# Shaping an antibody interface on RsfS

The starting design was an antibody Fv set against the ribosomal silencing factor RsfS from Chloroflexota. Every structure and outcome here was computed, not measured.

Target: MEGQTLVQVHPTSNEQDDPLALAHRILEIFEEKQAEDLLLLDMRPVTLIADYFLISTTTSARQSRAVIDEVATRIKQEMGTHPLGIHGHPESGWVIMDYGSVVVHVFDPERRAYYDLEGLWADAPVVVRVA

Starting design: VH: QVQLQESGPGLVKPSETLSVTCTVSGGSISSDYDAWGWIRQPPGKGLEWIGSILALVLPSYNPSLKSRVTISVDTSKNQFSLKLSSVTAADTAVYYCARLRLVHSDGGPGRGYFVFDHWGQGTLVTVSS VL: DIQMTQSPSTLSASVGDSVTITCRASQSISDKLAWYQQKPGKAPKLLIYKASSLQSGVPSRFSGSGSGTEFTLTISSLQPDDFATYYCQQGRNDPLTFGQGTKLEIK

Predicted starting complex, target first:
Amino acid sequence: MEGQTLVQVHPTSNEQDDPLALAHRILEIFEEKQAEDLLLLDMRPVTLIADYFLISTTTSARQSRAVIDEVATRIKQEMGTHPLGIHGHPESGWVIMDYGSVVVHVFDPERRAYYDLEGLWADAPVVVRVA
Amino acid sequence: QVQLQESGPGLVKPSETLSVTCTVSGGSISSDYDAWGWIRQPPGKGLEWIGSILALVLPSYNPSLKSRVTISVDTSKNQFSLKLSSVTAADTAVYYCARLRLVHSDGGPGRGYFVFDHWGQGTLVTVSS
Amino acid sequence: DIQMTQSPSTLSASVGDSVTITCRASQSISDKLAWYQQKPGKAPKLLIYKASSLQSGVPSRFSGSGSGTEFTLTISSLQPDDFATYYCQQGRNDPLTFGQGTKLEIK
Repeated sequence: MEGQTLVQVHPTSNEQDDPLALAHRILEIFEEKQAEDLLLLDMRPVTLIADYFLISTTTSARQSRAVIDEVATRIKQEMGTHPLGIHGHPESGWVIMDYGSVVVHVFDPERRAYYDLEGLWADAPVVVRVA
Repeated sequence: QVQLQESGPGLVKPSETLSVTCTVSGGSISSDYDAWGWIRQPPGKGLEWIGSILALVLPSYNPSLKSRVTISVDTSKNQFSLKLSSVTAADTAVYYCARLRLVHSDGGPGRGYFVFDHWGQGTLVTVSS
Repeated sequence: DIQMTQSPSTLSASVGDSVTITCRASQSISDKLAWYQQKPGKAPKLLIYKASSLQSGVPSRFSGSGSGTEFTLTISSLQPDDFATYYCQQGRNDPLTFGQGTKLEIK
């Protein structure tokens, strides 16, 4: 069947990294660490800087730090990839993990609502939404 | 108290890359969550938003300029810069840098937007063959 | 793209007059509108945000109103210093767009 998501028909075996696979793996880690309000956006139609934004909410700086550390550790172990940079810190309420093709956002609830990245990039298609 | 000052080349030849740098004083560009942007004004004409960068790493660009635009940040110098490639005479303008402030009507989600609350003095860049 | 159309393009008035400048958006922008003043040879200066909120340091003779697609800037008791060009700007959608400007000439 296929509509072949044509994506699945061309196995990712030979590419360096499938950005969507990276994003989904990080999303799974977010779920395991109980991050909330998960959102995966396809940024390709709206910007050149990344293929996907992956956005989550944590309710304490401690949870934020744990999520960030777990993502970095497990993505390194499983996929051999490090972020190009990590910006902000858990106490500031918005941390950005820049994996190049995937940009990961970890917000506290106040900053998530204040900046409303989904609203700022409203033309970006939603790939996944998990409450 | 935030002050912005542009510096640029004055004159650029067609097909080359125009580069303008904004130096920020009275505040830090690495203050979390600020946005910084570029607007231009051809002589005798109106204002055109070129692009902005949020949180030092999240750019938005005017589609009319397509992939010719890059905004970059140098936190060690407290500067952000504009590069516009493949210029023509139509790119002759005064180039302004600005700070963008996020404004909310009632504080609800999806109600924010950006205004340009601090501007540099502008620098004229002429593209001349 | 959201087009912003200002009227009139040029407005002449005397010191002490009150004037109104109109800005129309091609689709609803709610209250996501700002007004800027630009004096000759200088950078624009923010006057009004959220359609009607006065920016700090701006004299109270400036006021704004409107919502949706139609907005006005009113300047009461014009001063000589108010000779300038005025721009509206929408913030609802990227690209951020400005009106074409209204030049206020003092006579």

Numbering is sequential along each chain. Antibody residues are marked HC (heavy chain) or LC (light chain); unmarked residues are the target's.

In CDR-H2, HC Leu54, Ala55, Val57 and Leu58 covered a strand surface formed by His87, Trp94, Ile96 and His105, while HC Pro59 met Ile49. In CDR-H3, HC Leu102, His104 and Phe114 lay against helical Tyr114, Tyr115 and Leu120. HC Tyr33 of CDR-H1 bridged both regions. Each mutant was made from, and compared with, the best design so far: the template.

## 1. HC Leu58→Ile, LC Asn93→Gly

In a word, the prediction for this pair was "worse". HC Ile58 kept leucine's contacts with Trp94, Ile96 and His105 and added Trp121. LC position 93 made no steady contact either way, but LC Arg92 gained a salt bridge to Asp123. These gains did not explain the decline.

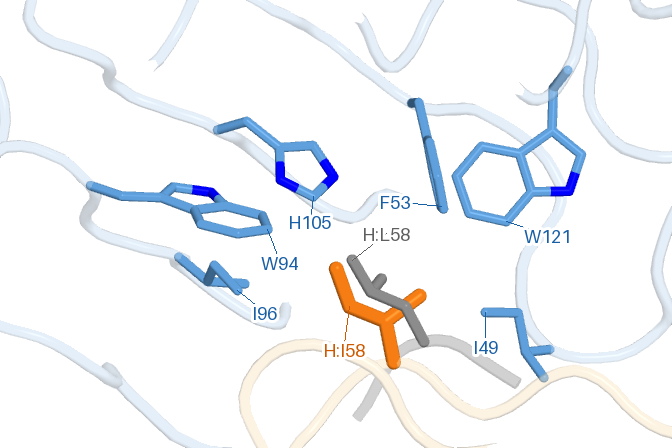
HC Leu58→Ile near Trp94, Ile96 and His105, with the old side chain gray, the new orange and target residues blue. These views use one predicted model apiece and draw its polar contacts as dashes; a bond that most other predictions lack is treated as absent in the text.

## 2. HC Val57→Thr, HC Leu58→Ser

Predicted binding fell sharply with these swaps, and the mutant could not be placed reliably. The original residues had covered His87, Trp94, Ile96 and His105; hydroxyl groups probably suited that largely nonpolar surface poorly.

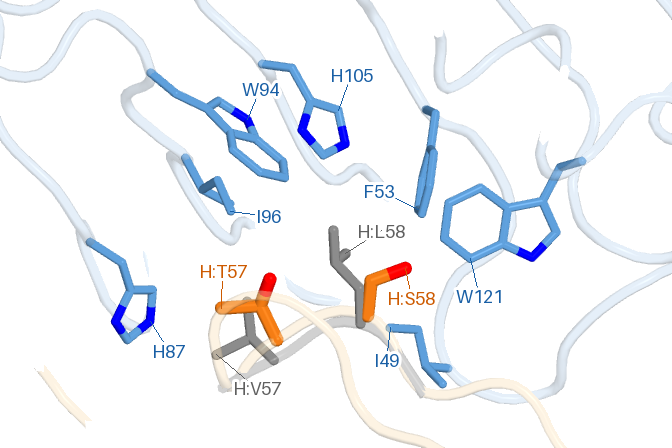
HC Val57→Thr and Leu58→Ser, laid onto the template's pose beside His87, Trp94 and Ile96.

## 3. HC Asp32→Val, HC His104→Ile

As a result of these swaps, predicted affinity dropped steeply, leaving no trustworthy pose. HC Asp32 had only grazed Ser92, whereas HC His104 had packed against Tyr114 and hydrogen-bonded to its backbone. Isoleucine's side chain cannot make that bond, a plausible but unisolated cause.

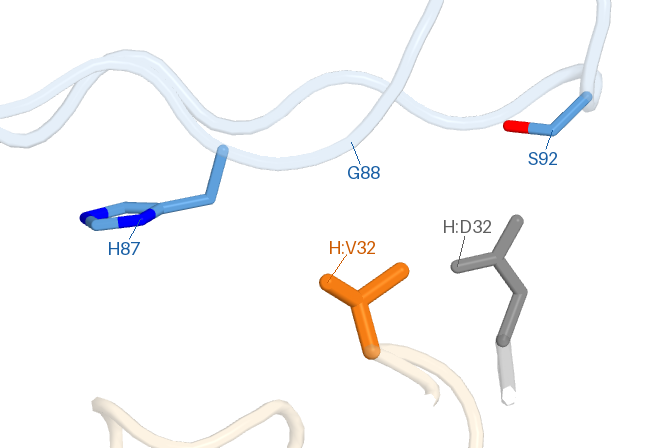
HC Asp32→Val near His87, Gly88 and Ser92.

## 4. HC Ser60→His, HC Arg101→Glu

I would sum up this mutant's prediction as "worse". HC Ser60 had brushed Trp121; histidine met Ile49 instead, and the pose shifted. HC position 101 had no steady target contact, although reversing its charge might have disturbed CDR-H3.

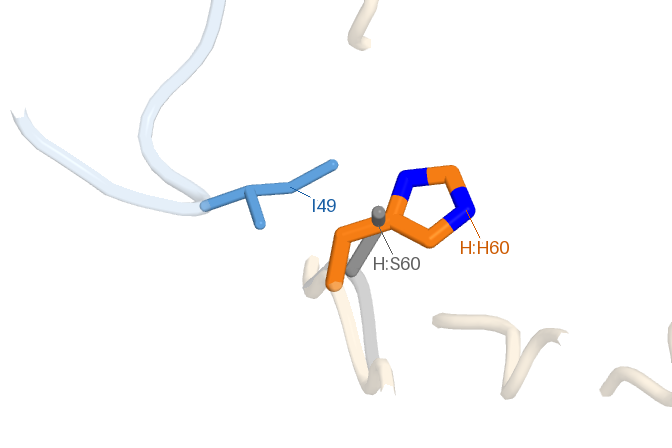
HC Ser60→His beside Ile49, with the old binder laid onto the new pose.

## 5. HC Ala55→Met, HC Leu58→Trp

What happened to modelled binding was a large fall, with no dependable pose. Both original residues had rested on Trp94, so their bulkier replacements may have crowded it.

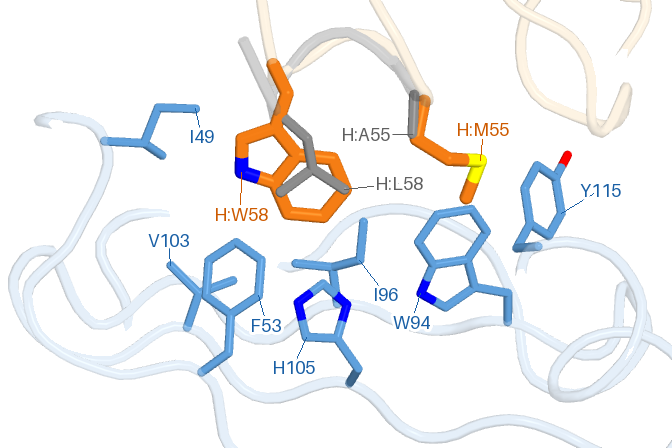
HC Ala55→Met and Leu58→Trp near Trp94, Ile96 and His105.

## 6. HC Arg111→Gly, LC Asp94→Asn

With these swaps, predicted affinity increased, and the mutant became the template. Neither original residue had held the target steadily. HC Gly111 now grazed Asp116, while LC Asn94 still made no steady contact. So small a difference left the gain unexplained.

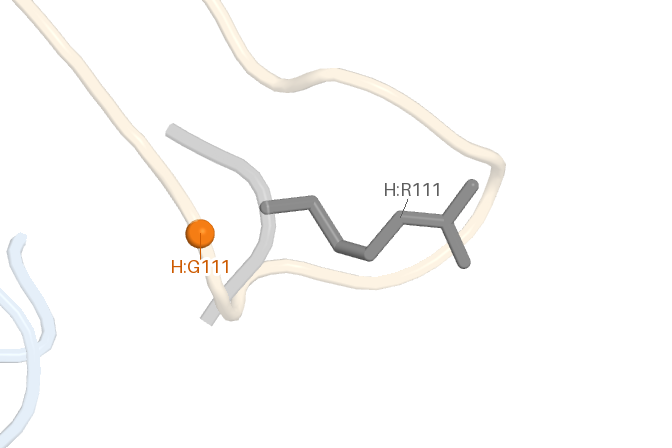
HC Arg111→Gly, with no target residue close enough to draw.

## 7. HC Pro59→Ile

The word for this prediction was "neutral", and the template stayed. Proline had packed against Ile49; isoleucine only skimmed it and Thr47. Close packing there was apparently dispensable.

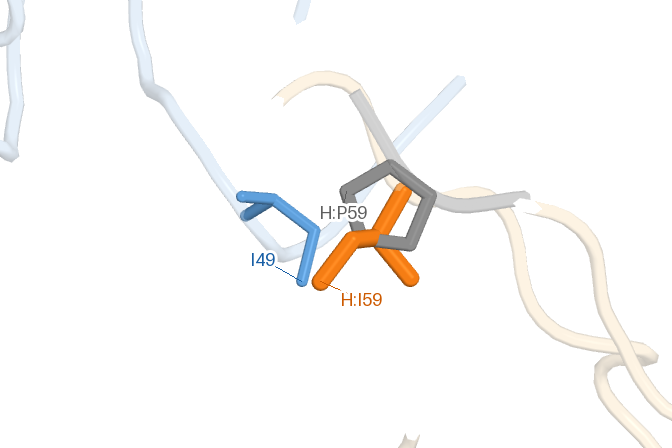
HC Pro59→Ile beside Ile49.

## 8. HC Gly112→Thr, LC Asn93→Gly

Predicted binding went up, and both swaps were carried forward. HC Gly112 had hardly reached Leu120; threonine, with its short hydroxyl-bearing side chain, hydrogen-bonded to that residue's backbone and packed against Asp116. The pose shifted, separating HC Tyr33 from Ser92 and HC Val57 from Ile96.

LC Gly93 made no steady contact, but the salt bridge from LC Arg92 to Asp123 returned. Mutant 1 shared this glycine, suggesting that it helped CDR-L3 reach the acid, though neither swap could be credited alone.

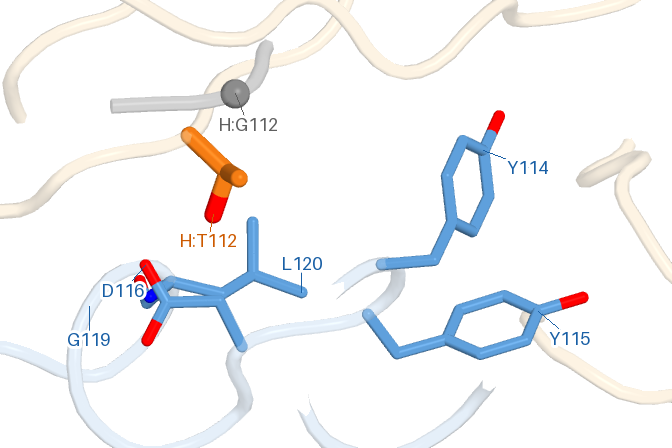
HC Gly112→Thr near Asp116, Gly119 and Leu120.

## 9. HC Leu102→Asn, HC Thr112→Val

As a result of this pair, computed affinity decreased greatly, and placement became uncertain. Asparagine put a polar amide where leucine had packed against Tyr114 and Tyr115. Valine kept threonine's shape but lacked a hydroxyl for the Leu120 backbone. Either could have mattered.

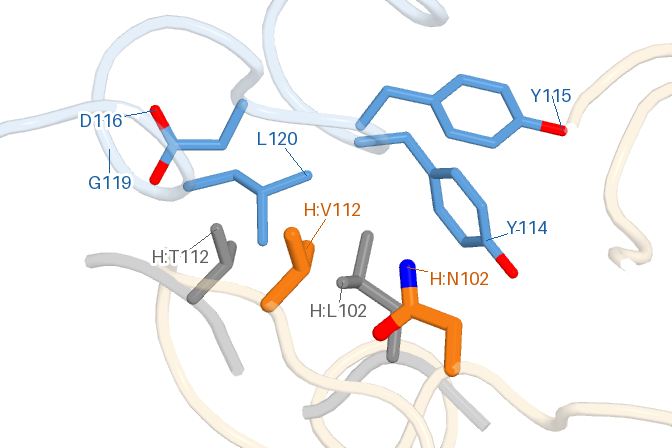
HC Leu102→Asn and Thr112→Val near Tyr114, Tyr115 and Leu120.

## 10. HC Tyr33→Glu, HC Leu58→Phe

My summary of this prediction would be "far worse", with no reliable pose. Glutamate replaced a ring that had lain against Tyr114 and Tyr115, and phenylalanine added bulk over Trp94, Ile96 and His105. Every mutant altering HC Leu58 had fared worse, hinting at a shape-specific fit, but each carried another swap.

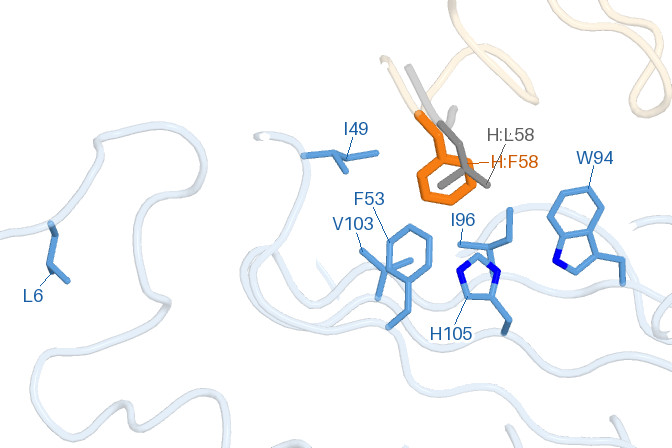
HC Leu58→Phe near Trp94, Ile96 and His105.

## 11. HC Leu54→Tyr

Modelled binding went down sharply with this swap. Leucine had touched Trp94 and Tyr115; tyrosine kept Trp94 but traded Tyr115 for packing and a hydrogen bond with Trp121. HC Lys66 reached Leu48, while HC Leu58 lost Trp94 and His105. The larger ring probably displaced its neighbor, costing more than the new bond repaid.

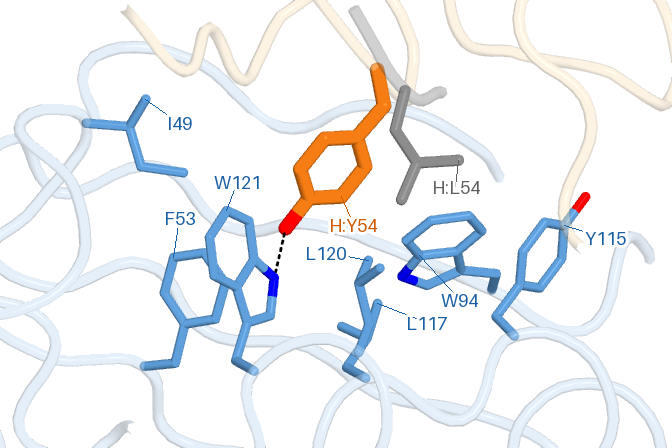
HC Leu54→Tyr among Trp94, Tyr115 and Trp121.

## 12. HC Thr112→Gln

As a result of this swap, expected affinity plunged. Glutamine packed against Asp116 and Leu120, and HC Lys66 again met Leu48, but the hydrogen bond to the Leu120 backbone disappeared. Polarity alone seemed insufficient: the donor probably needed threonine's short reach.

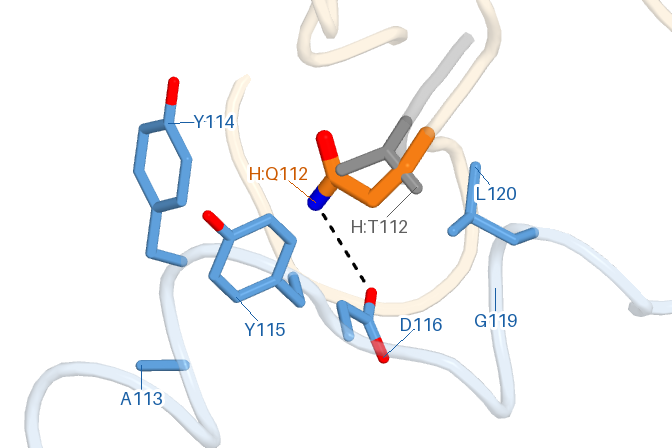
HC Thr112→Gln near Asp116 and Leu120.

## 13. HC Tyr61→Phe, HC Gly111→Ser

In a word, this mutant was predicted to be worse. In the template, the HC Gly111 backbone hydrogen-bonded to Asp116; serine merely brushed Asp116 and Gly119. HC position 61, previously without steady contact, met Val9, and a shifted pose rejoined HC Tyr33 with Ser92 and HC Val57 with Ile96. Glycine's flexibility may have enabled the lost bond.

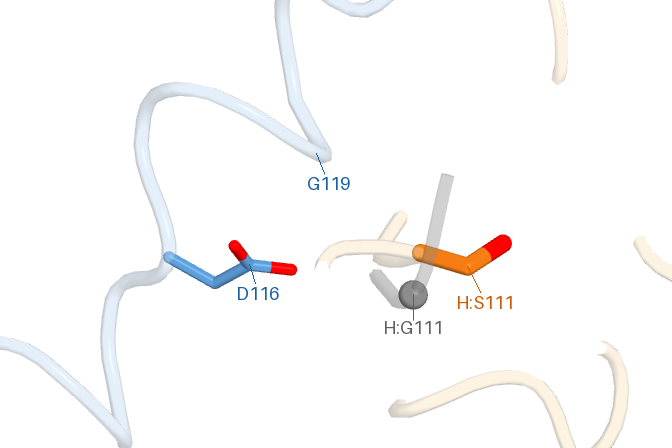
HC Gly111→Ser beside Asp116 and Gly119.

## 14. HC Phe114→Trp

Predicted binding went down here. Both rings packed against Leu120, so the extra bulk brought no new partner; the contacts offered no further explanation.

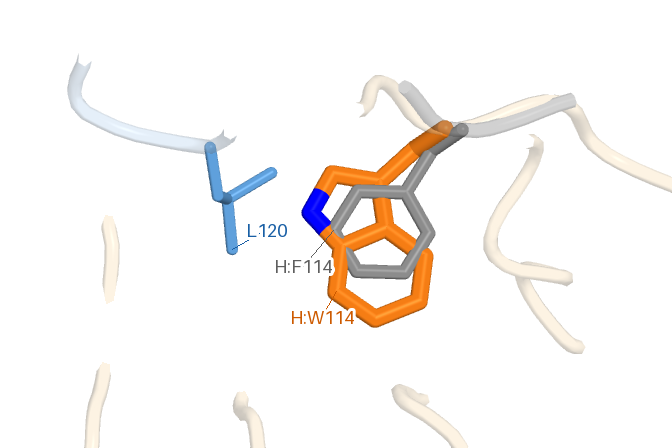
HC Phe114→Trp beside Leu120.

## 15. LC Pro95→Arg

As a result of this swap, predicted affinity increased, and it was kept. Proline had made no steady contact, whereas arginine, a long hydrogen-bond donor, reached the Val46 backbone. LC Asn94 also settled against Leu120 and Trp121, forming a backbone-to-backbone hydrogen bond with Leu120. Removing proline's constraint may have let CDR-L3 fit more closely.

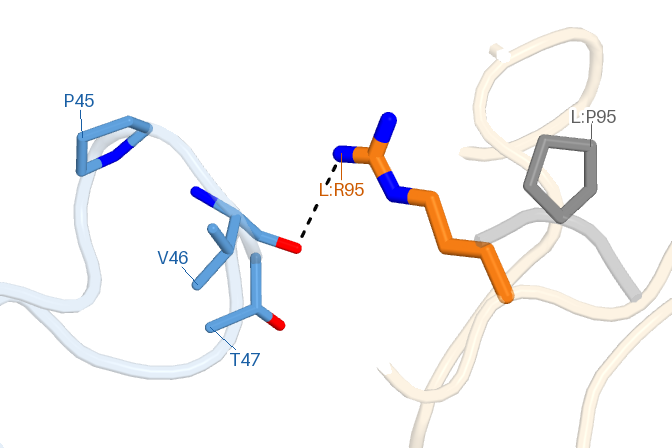
LC Pro95→Arg near Pro45, Val46 and Thr47.

## What the target wants

Mutant 15 was the best design, with a confidently modelled interface and predicted binding far better than at the start. It carried HC Arg111→Gly and Gly112→Thr, plus LC Asn93→Gly, Asp94→Asn and Pro95→Arg.

Final design: VH: QVQLQESGPGLVKPSETLSVTCTVSGGSISSDYDAWGWIRQPPGKGLEWIGSILALVLPSYNPSLKSRVTISVDTSKNQFSLKLSSVTAADTAVYYCARLRLVHSDGGPGGTYFVFDHWGQGTLVTVSS VL: DIQMTQSPSTLSASVGDSVTITCRASQSISDKLAWYQQKPGKAPKLLIYKASSLQSGVPSRFSGSGSGTEFTLTISSLQPDDFATYYCQQGRGNRLTFGQGTKLEIK

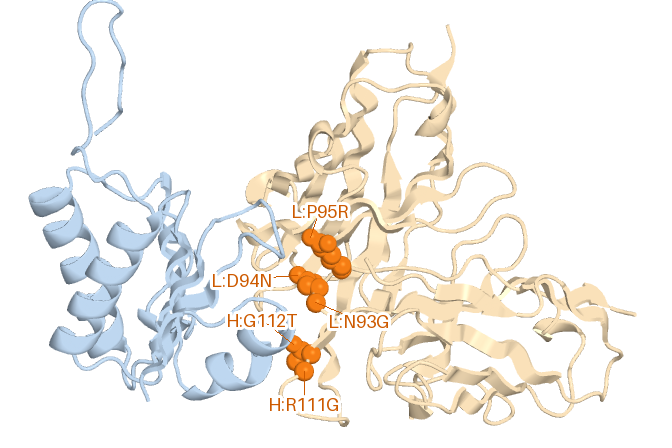
The final complex, with the target pale blue, the binder pale orange and side chains that differ from the start as orange spheres.

On the strand surface around Trp94, the predictions favored modest aliphatic side chains: HC Leu54, Ala55, Val57 and Leu58. Against the helical residues, they favored keeping HC Tyr33, Leu102 and Phe114 for packing, and HC His104 for its bond to Tyr114. Around these, they favored well-placed polar contacts: the HC Gly111 backbone to Asp116, HC Thr112 and LC Asn94 to the Leu120 backbone, LC Arg95 to the Val46 backbone, and LC Arg92 to Asp123.

The clearest things to avoid, each tested singly, were tyrosine at HC 54, glutamine at HC 112 and tryptophan at HC 114. Paired swaps also argued, less decisively, against adding polarity or bulk to the nonpolar contacts.